Nanobody design against a Pseudonocardiaceae ester cyclase

This site on a Pseudonocardiaceae ester cyclase asks a binder to cover exposed hydrophobic side chains while accommodating the charged, mostly acidic residues around them. The surface is largely helical, with loops and a strand along its edges. All structures and binding outcomes here are computed, and none has been tested by experiment.

Target sequence: MSEENIELVRFVTEEGLNKGNLGFINDVFADDYEVHTAGLQLPKGPTAFKMAVEFWKRAFPDFTCGIQEMFAAGDLVGLRFRTTGTHTGPLMWMPPTHGTFVVEGVDLHRVRDGKVTESWISDDFPRILFELGIVEEPKPPVGAGGPPQGVAIPEAKAS

Starting nanobody: QVQLQESGGGLVQAGGSLRLSCAASGSLSGISVMGWYRQAPGKQRELVAAITRRGRTYYANSVKGRFTISRDNAANTVYLQMNSLKPEDTAVYYCNVRKGYEYSDSEEYWGQGTQVTVSS

Here is the predicted structure of the unmutated complex.
């Protein structure tokens, strides 16, 4: 049961996401599959996974989700991963930067009756944008550059 | 290392059948998935069917109901029974084996490929 669920999530990650092979997704995703990810509004069902893979592979044809750890608790499978990619295609409306990224993330998947029914995706997309140089990473104030964090007066600042 | 020996390809008329075999040898501990991929000229390699150590099967939508994957664990051999073949099934078919299940990416091993040609 738990080992079978881990096996399924590993197969989906390696075959679907990493290799881009989508011909099996109706066998492994529930018809009412829901995916929760910031910034994307995806349909229910296996099409959501197809759209997510196409999003990543369009911008990063070499996109790879490297599995670092997996565990199961009941019908949930936890996955810690490290993603890599080279920005050689368009990312939404942004042209390729030809930069690379190496970013860690975590996902949680619910598996019932041998199918993935729900996923919570946390892939640290802002970090990818920072590493590609698309968005400048905010820096905390330090030393001579600004006030110490945590000592700002919250209510007074609103005045 | 894992070595893969494929057999059973060939020329067949549409509606016919073929059975592919792939025997694995070498360092076989840790094999988790065995499967078949195919590649037609000018197309990307695609998954046809896979079978796990525990016997769960996966099929591409294009072959579901026509193809059956099975494995003989004692012989470390995976089979692909291909029925009701169509010209669009014409491709080089590759055996694939994956090892590793725990904390690292799977290791993959590929056969040399066997040509399947389906004529009208």
């Amino acid at each position: 049961m738990s080992e079978e669920n881990i096996e399924l999530v590993r197969f989906v990650t390696e075959e679907g996401l990493n290799k881009g092979n989508l011909g099996f997704i109706n066998d492994v995703f529930a018809d009412d599959y829901e995916v929760h990810t910031a910034g994307l509004q995806l349909p229910k069902g296996p099409t959501a996974f197809k759209m997510a893979v196409e999003f990543w592979k369009r911008a990063f044809p070499d996109f790879t989700c490297g599995i670092q750890e997996m565990f199961a608790a009941g019908d949930l499978v936890g996955l810690r991963f490290r993603t890599t990619g080279t920005h050689t295609g368009p990312l939404m409306w942004m042209p390729p930067t030809h930069g690379t990224f190496v970013v860690e993330g975590v996902d949680l998947h619910r598996v019932r009756d041998g199918k993935v029914t729900e996923s919570w995706i946390s892939d640290d997309f802002p970090r990818i944008l920072f590493e590609l140089g698309i968005v400048e990473e905010p820096k905390p104030p330090v030393g001579a550059g600004g006030p110490p964090q945590g000592v700002a007066i919250p209510e007074a600042k609103a005045s | 290392q894992v070595q893969l020996q494929e057999s059973g390809g060939g020329l067949v008329q549409a509606g016919g059948s073929l059975r592919l075999s792939c025997a694995a040898s070498g360092s076989l501990s840790g094999i988790s998935v065995m499967g078949w991929y195919r590649q037609a000229p000018g197309k990307q390699r695609e998954l046809v069917a896979a079978i796990t150590r525990r016997g769960r099967t996966y099929y591409a939508n294009s072959v579901k109901g026509r193809f059956t994957i099975s494995r003989d664990n004692a012989a470390n051999t995976v089979y692909l029974q291909m029925n009701s073949l169509k010209p669009e099934d014409t491709a080089v078919y590759y055996c694939n084996v994956r090892k590793g299940y725990e904390y690292s990416d799977s290791e993959e091993y590929w056969g040399q490929g066997t040509q399947v040609t389906v004529s009208s």

Numbering is sequential along each chain, with no antibody scheme. Each candidate carries one edit to the nanobody and is compared with the parent, the best design so far.

The first candidate, Glu108Ala, removes a CDR3 carboxylate that forms a salt bridge with target Lys19. The predicted effect is strongly negative, and the starting design remains the parent. The model can no longer place the nanobody reliably, which suggests that this charge pair helps anchor the complex.

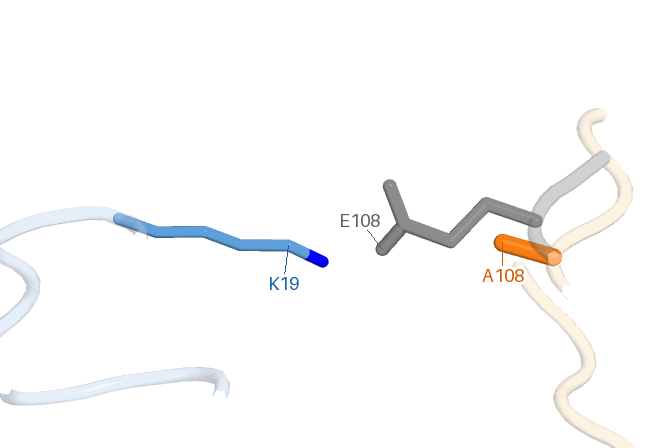
Glu108Ala beside target Lys19, with the old side chain gray, the new one orange and target residues blue. Each close-up shows one of several predicted models, with close polar atoms joined by dashes; the text goes by what most predictions agree on, which may be fewer bonds.

Tyr103Asp replaces a CDR3 ring that only grazes target Ile67 and Gln68. Predicted affinity increases, and this candidate becomes the parent. The aspartate itself merely brushes those residues and Glu69. Elsewhere, binder Glu102 gains a backbone hydrogen bond to target Met70 and binder Arg98 settles against target Phe11, although binder Thr52 and Asn61 lose hydrogen bonds. The smaller residue may let the loop lie better along the target strand.

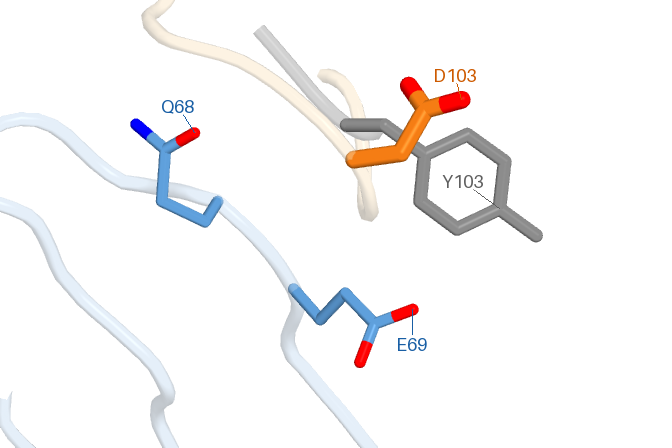
Tyr103Asp with target Gln68 and Glu69.

Gly100Ser adds a side chain where CDR3 lightly touches target Arg10. The prediction is essentially unchanged, so the parent stays. Serine rests against Arg10, showing room for a small side chain but no evident benefit.

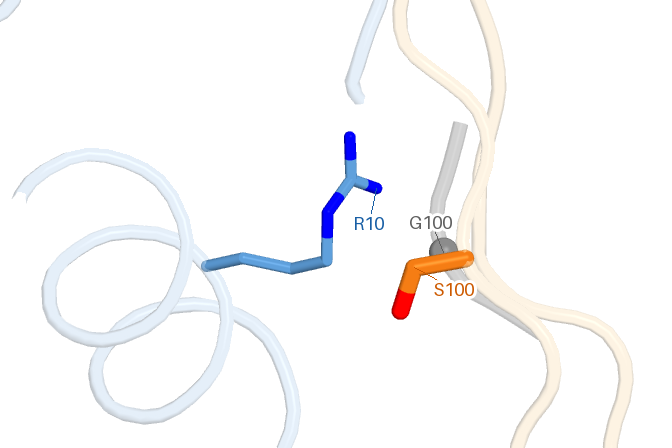
Gly100Ser with target Arg10.

Tyr101His changes a CDR3 residue whose backbone hydrogen-bonds to target Arg10. It comes out level in the prediction and is not kept. Histidine preserves the bond, as expected of a main-chain interaction.

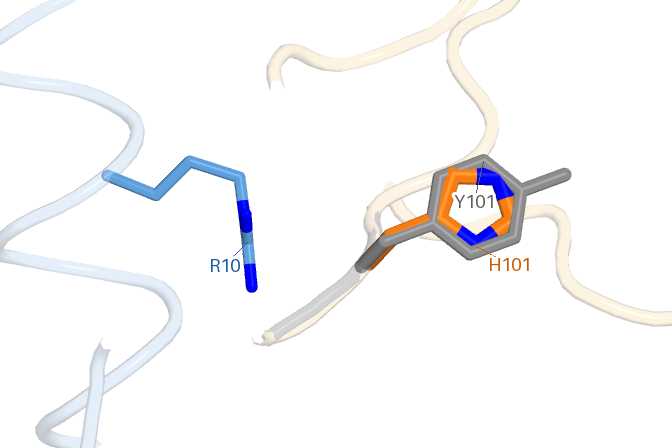
Tyr101His with target Arg10.

Ser104Leu enlarges a CDR3 residue lying at the fringe of target Arg10, Ile67 and Gln68. The candidate is predicted to bind far more weakly and is dropped. Leucine only skims Ile67 and Gln68, while the backbone bond from binder Glu102 to target Met70 and the salt bridge from binder Arg54 to target Glu4 disappear. The added bulk probably shifts the loop.

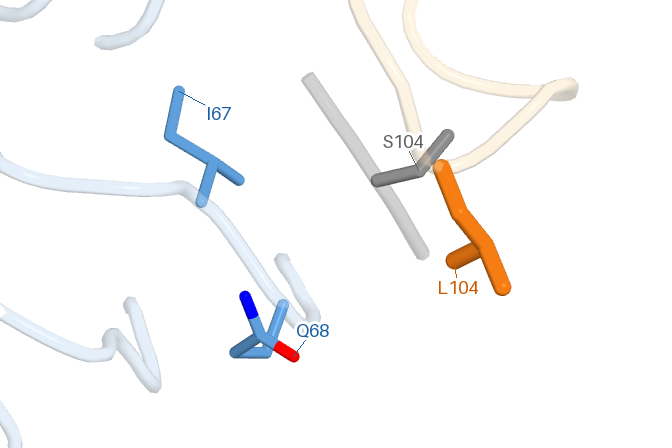
Ser104Leu with target Ile67 and Gln68.

Ser104Trp puts a large aromatic ring in place of the same lightly contacting serine. It falls far behind in the prediction, leaving the parent in place. Tryptophan does lie against target Ile67 and Gln68, but the bond to Met70 is again lost, as is the contact of binder Arg98 with target Phe11. Both substitutions suggest that the loop's fit depends on a small or polar residue here.

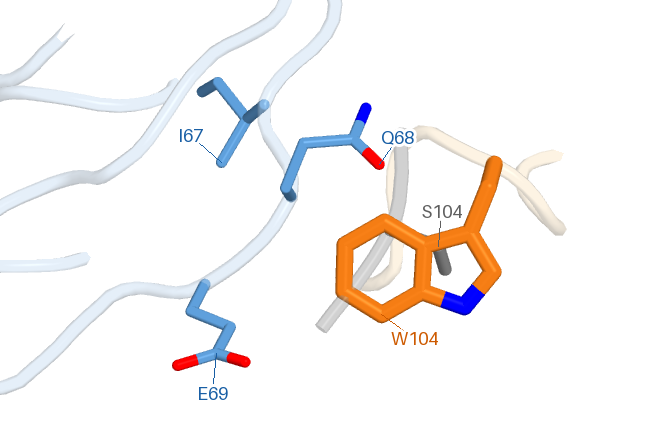
Ser104Trp with target Ile67, Gln68 and Glu69.

In CDR1, Ser32Tyr replaces a serine that just reaches target Glu7. Predicted affinity holds steady, and the edit is not adopted. Tyrosine spreads over target Glu7, Arg10 and Phe11 and hydrogen-bonds to Glu14, while binder Arg54 trades its salt bridge with target Glu4 for one with Glu7. The cost of burying charged groups may offset the extra contact.

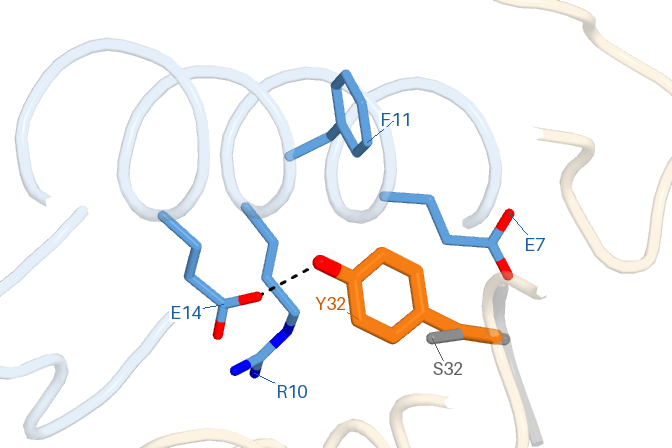
Ser32Tyr with target Glu7, Arg10, Phe11 and Glu14.

Tyr59His alters a CDR2 residue in slight contact with target Gly23. The predicted effect is neutral, so Tyr59 stays. The new residue makes a backbone hydrogen bond to target Asp27, and binder Leu47 gains contact with target Phe11 and Phe24. Binder Arg54 loses its salt bridge to target Glu3, and these changes may cancel.

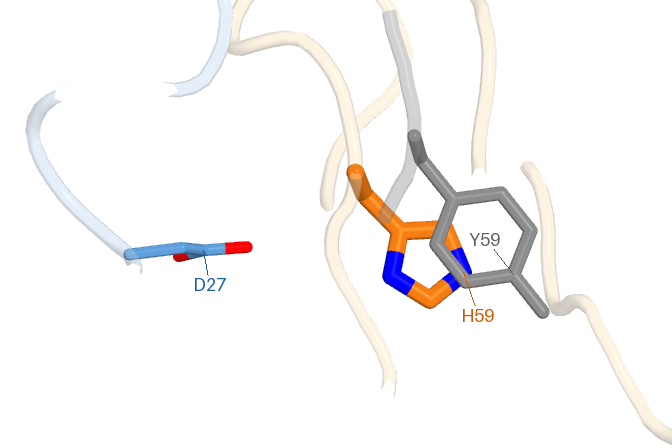
Tyr59His with target Asp27.

Thr52Glu puts a negative charge in CDR2, where threonine makes only faint contact with target Glu7. The candidate comes out ahead in the prediction and becomes the parent, carrying Asp103 with it. Glu52 lies against Glu7 despite their like charges. Binder Arg54 also moves against Glu7, and binder Val33 and Leu47 close onto target Phe11, though Arg54 loses its bridge to target Glu4 and binder Arg56 its bond to target Asp27. Closer packing may outweigh the repulsion, with Arg54 perhaps softening it.

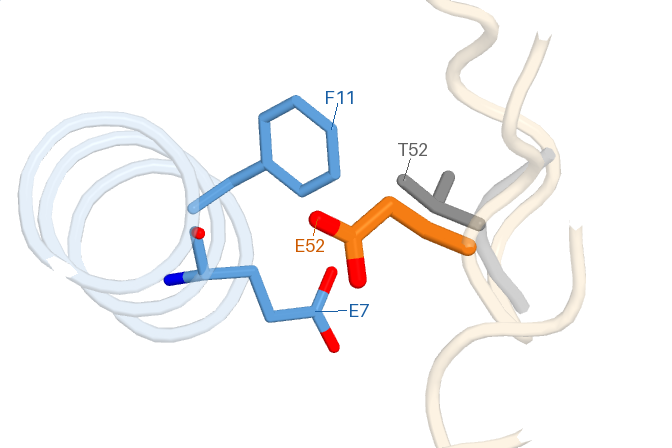
Thr52Glu with target Glu7 and Phe11.

Ser106Gly removes a CDR3 hydroxyl from a residue that hydrogen-bonds to target Glu14 through both side chain and backbone. Predicted affinity decreases sharply, and the parent stands. Glycine keeps no stable contact with the target, and binder Ser104 loses its backbone bond to target Arg10. The serine likely both holds the carboxylate and steadies a loop that glycine leaves too flexible.

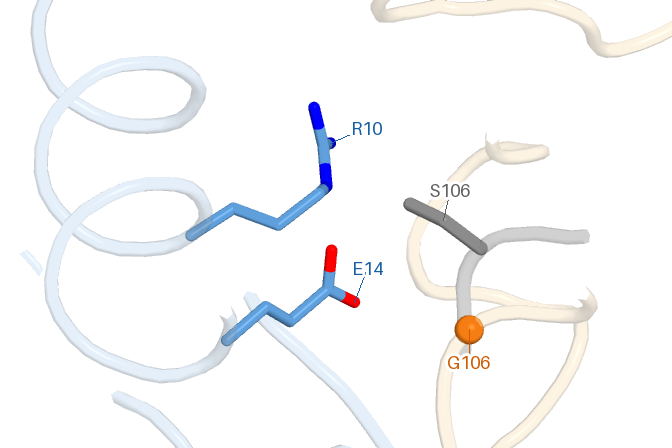
Ser106Gly with target Arg10 and Glu14.

Glu108Lys reverses the charge of the residue that pairs with target Lys19. The predicted effect is severely negative, and Glu108 is retained. As with alanine, no dependable binding arrangement emerges. Both edits remove the carboxylate, which points to the salt bridge as the shared cause, and lysine may add repulsion.

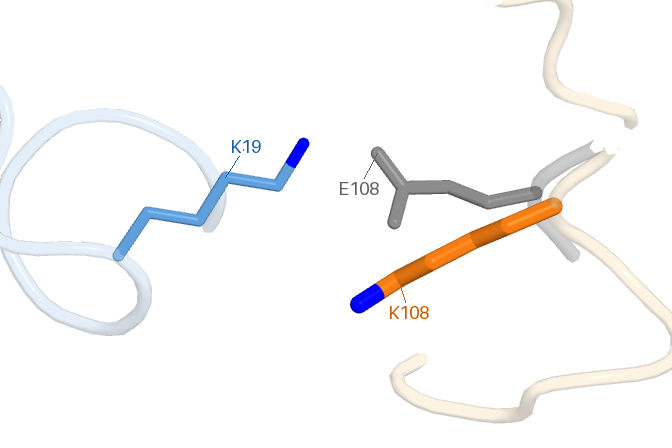
Glu108Lys laid onto the parent's pose, with target Lys19.

Asp105Tyr replaces a CDR3 residue that rests on target Gly66, hydrogen-bonds to the Ile67 backbone and sits near the like charge of Glu14. The candidate is predicted to bind about as well as the parent and is set aside. Tyrosine only brushes Ile67 and Gln68. Relief from repulsion may balance the lost hydrogen bond.

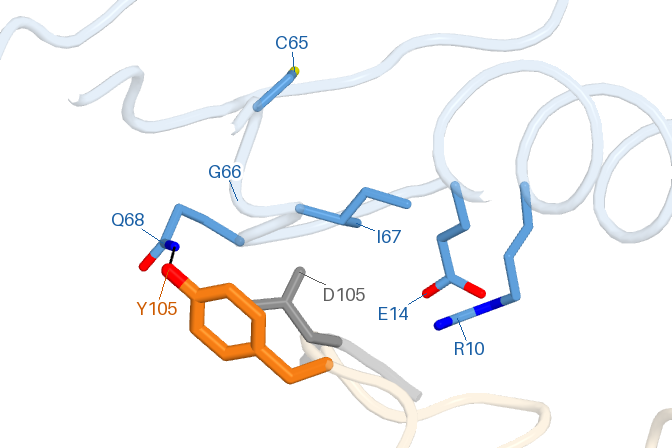
Asp105Tyr with target Arg10, Glu14 and Cys65 through Gln68.

Tyr59Leu swaps a ring that now grazes target Gly23 and Phe24 for a branched aliphatic chain. Predicted affinity decreases, so the edit is discarded. Leucine makes similarly slight contacts, adding Asp27, but binder Val33 pulls away from target Phe11, and binder Glu52 and Arg54 from target Glu7. Since histidine is tolerated, a flat ring here may support the shape of CDR2.

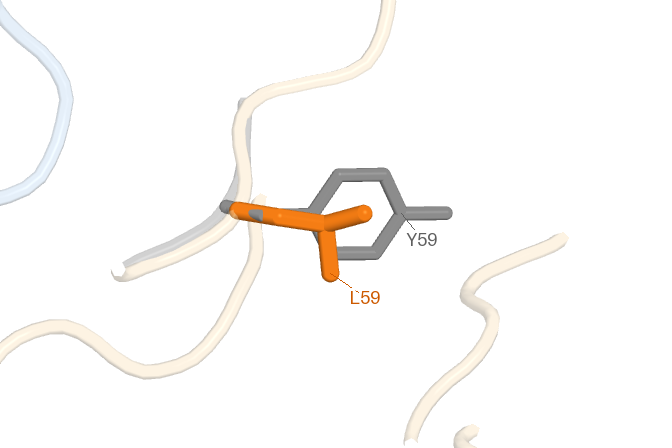
Tyr59Leu, with no target residue near enough to be drawn.

Arg56Gly strips away a CDR2 side chain that lies against target Leu8 and hydrogen-bonds to the Gly114 backbone. This candidate comes out far behind in the prediction and is not carried forward. Its position on the target becomes uncertain. Arginine probably serves both through its aliphatic stem and its hydrogen-bonding tip, though glycine could also loosen the loop.

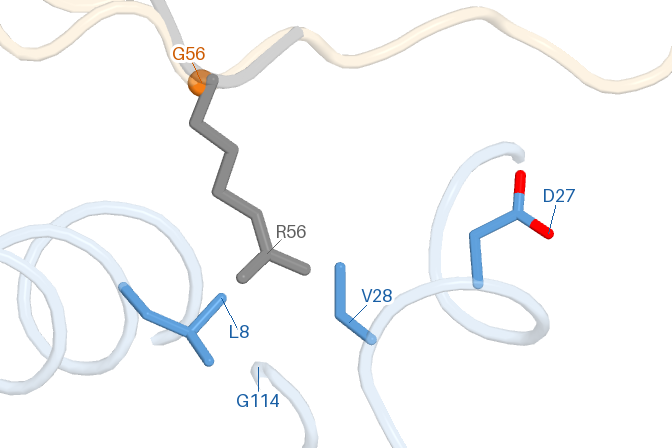
Arg56Gly laid onto the parent's pose, with target Leu8, Asp27, Val28 and Gly114.

Tyr58Phe removes the hydroxyl from a CDR2 ring nestled among target Leu8, Phe11, Phe24 and Val28. The candidate is predicted to bind much more weakly, and the parent is kept. Phenylalanine touches the same residues. Elsewhere, binder Arg53 gains salt bridges to target Glu3 and Glu7, while binder Leu47 leaves target Phe11 and binder Asn61 loses a bond to target Gly23. These shifts do not clearly explain so large a drop.

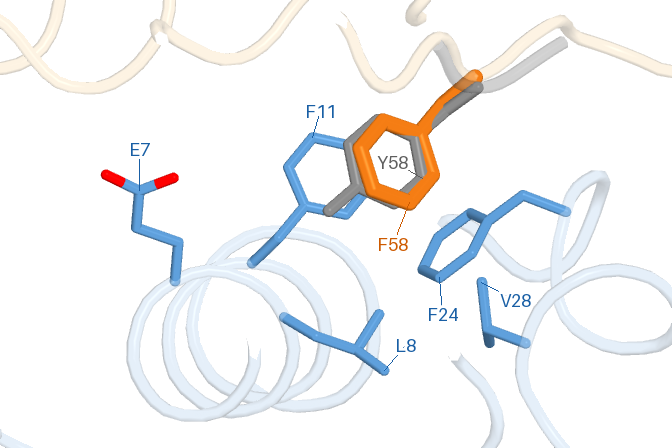
Tyr58Phe with target Glu7, Leu8, Phe11, Phe24 and Val28.

The best design combines Tyr103Asp and Thr52Glu. It is predicted to bind far more tightly than the starting nanobody, with a confidently modelled interface.

Final nanobody: QVQLQESGGGLVQAGGSLRLSCAASGSLSGISVMGWYRQAPGKQRELVAAIERRGRTYYANSVKGRFTISRDNAANTVYLQMNSLKPEDTAVYYCNVRKGYEDSDSEEYWGQGTQVTVSS

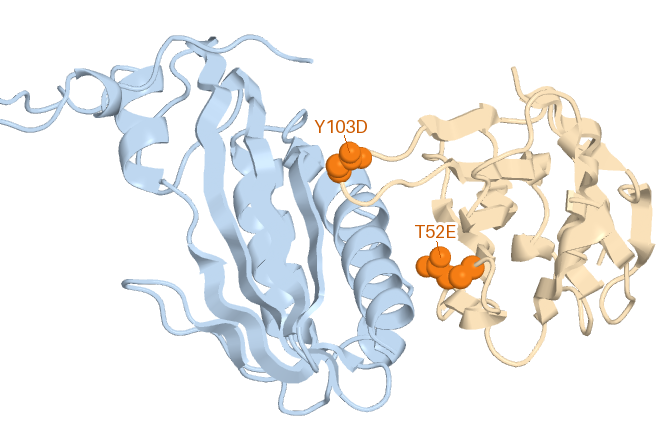
The final complex, with the target pale blue, the binder pale orange and the side chains that differ from the start as orange spheres.

The predictions favor a binder that covers the target's Leu8, Phe11, Phe24 and Val28 patch with Tyr58, hydroxyl included, while Val33, Leu47 and Ala50 surround Phe11. Around that core they favor an acid at binder position 108 for target Lys19, serine at 106 for Glu14, and arginine at 56 for Leu8 and the Gly114 backbone. The modelled interface also pairs binder Arg54 with target Glu3 and Glu7, Arg98 with Glu14 and Glu15, and Lys64 with Asp27, and binder Tyr37 hydrogen-bonds to target Glu15 and Lys19, though none of these binder residues is varied here.

Aspartate at binder position 103 and glutamate at 52 are favored despite the acidic surface, apparently through the fit of their neighbors. Positions 32, 100, 101 and 105 accept the substitutions tried without predicted gain. The predictions argue against bulky hydrophobic residues at 104, leucine in place of a ring at 59, phenylalanine at 58, glycine at 56 or 106, and loss of the negative charge at 108.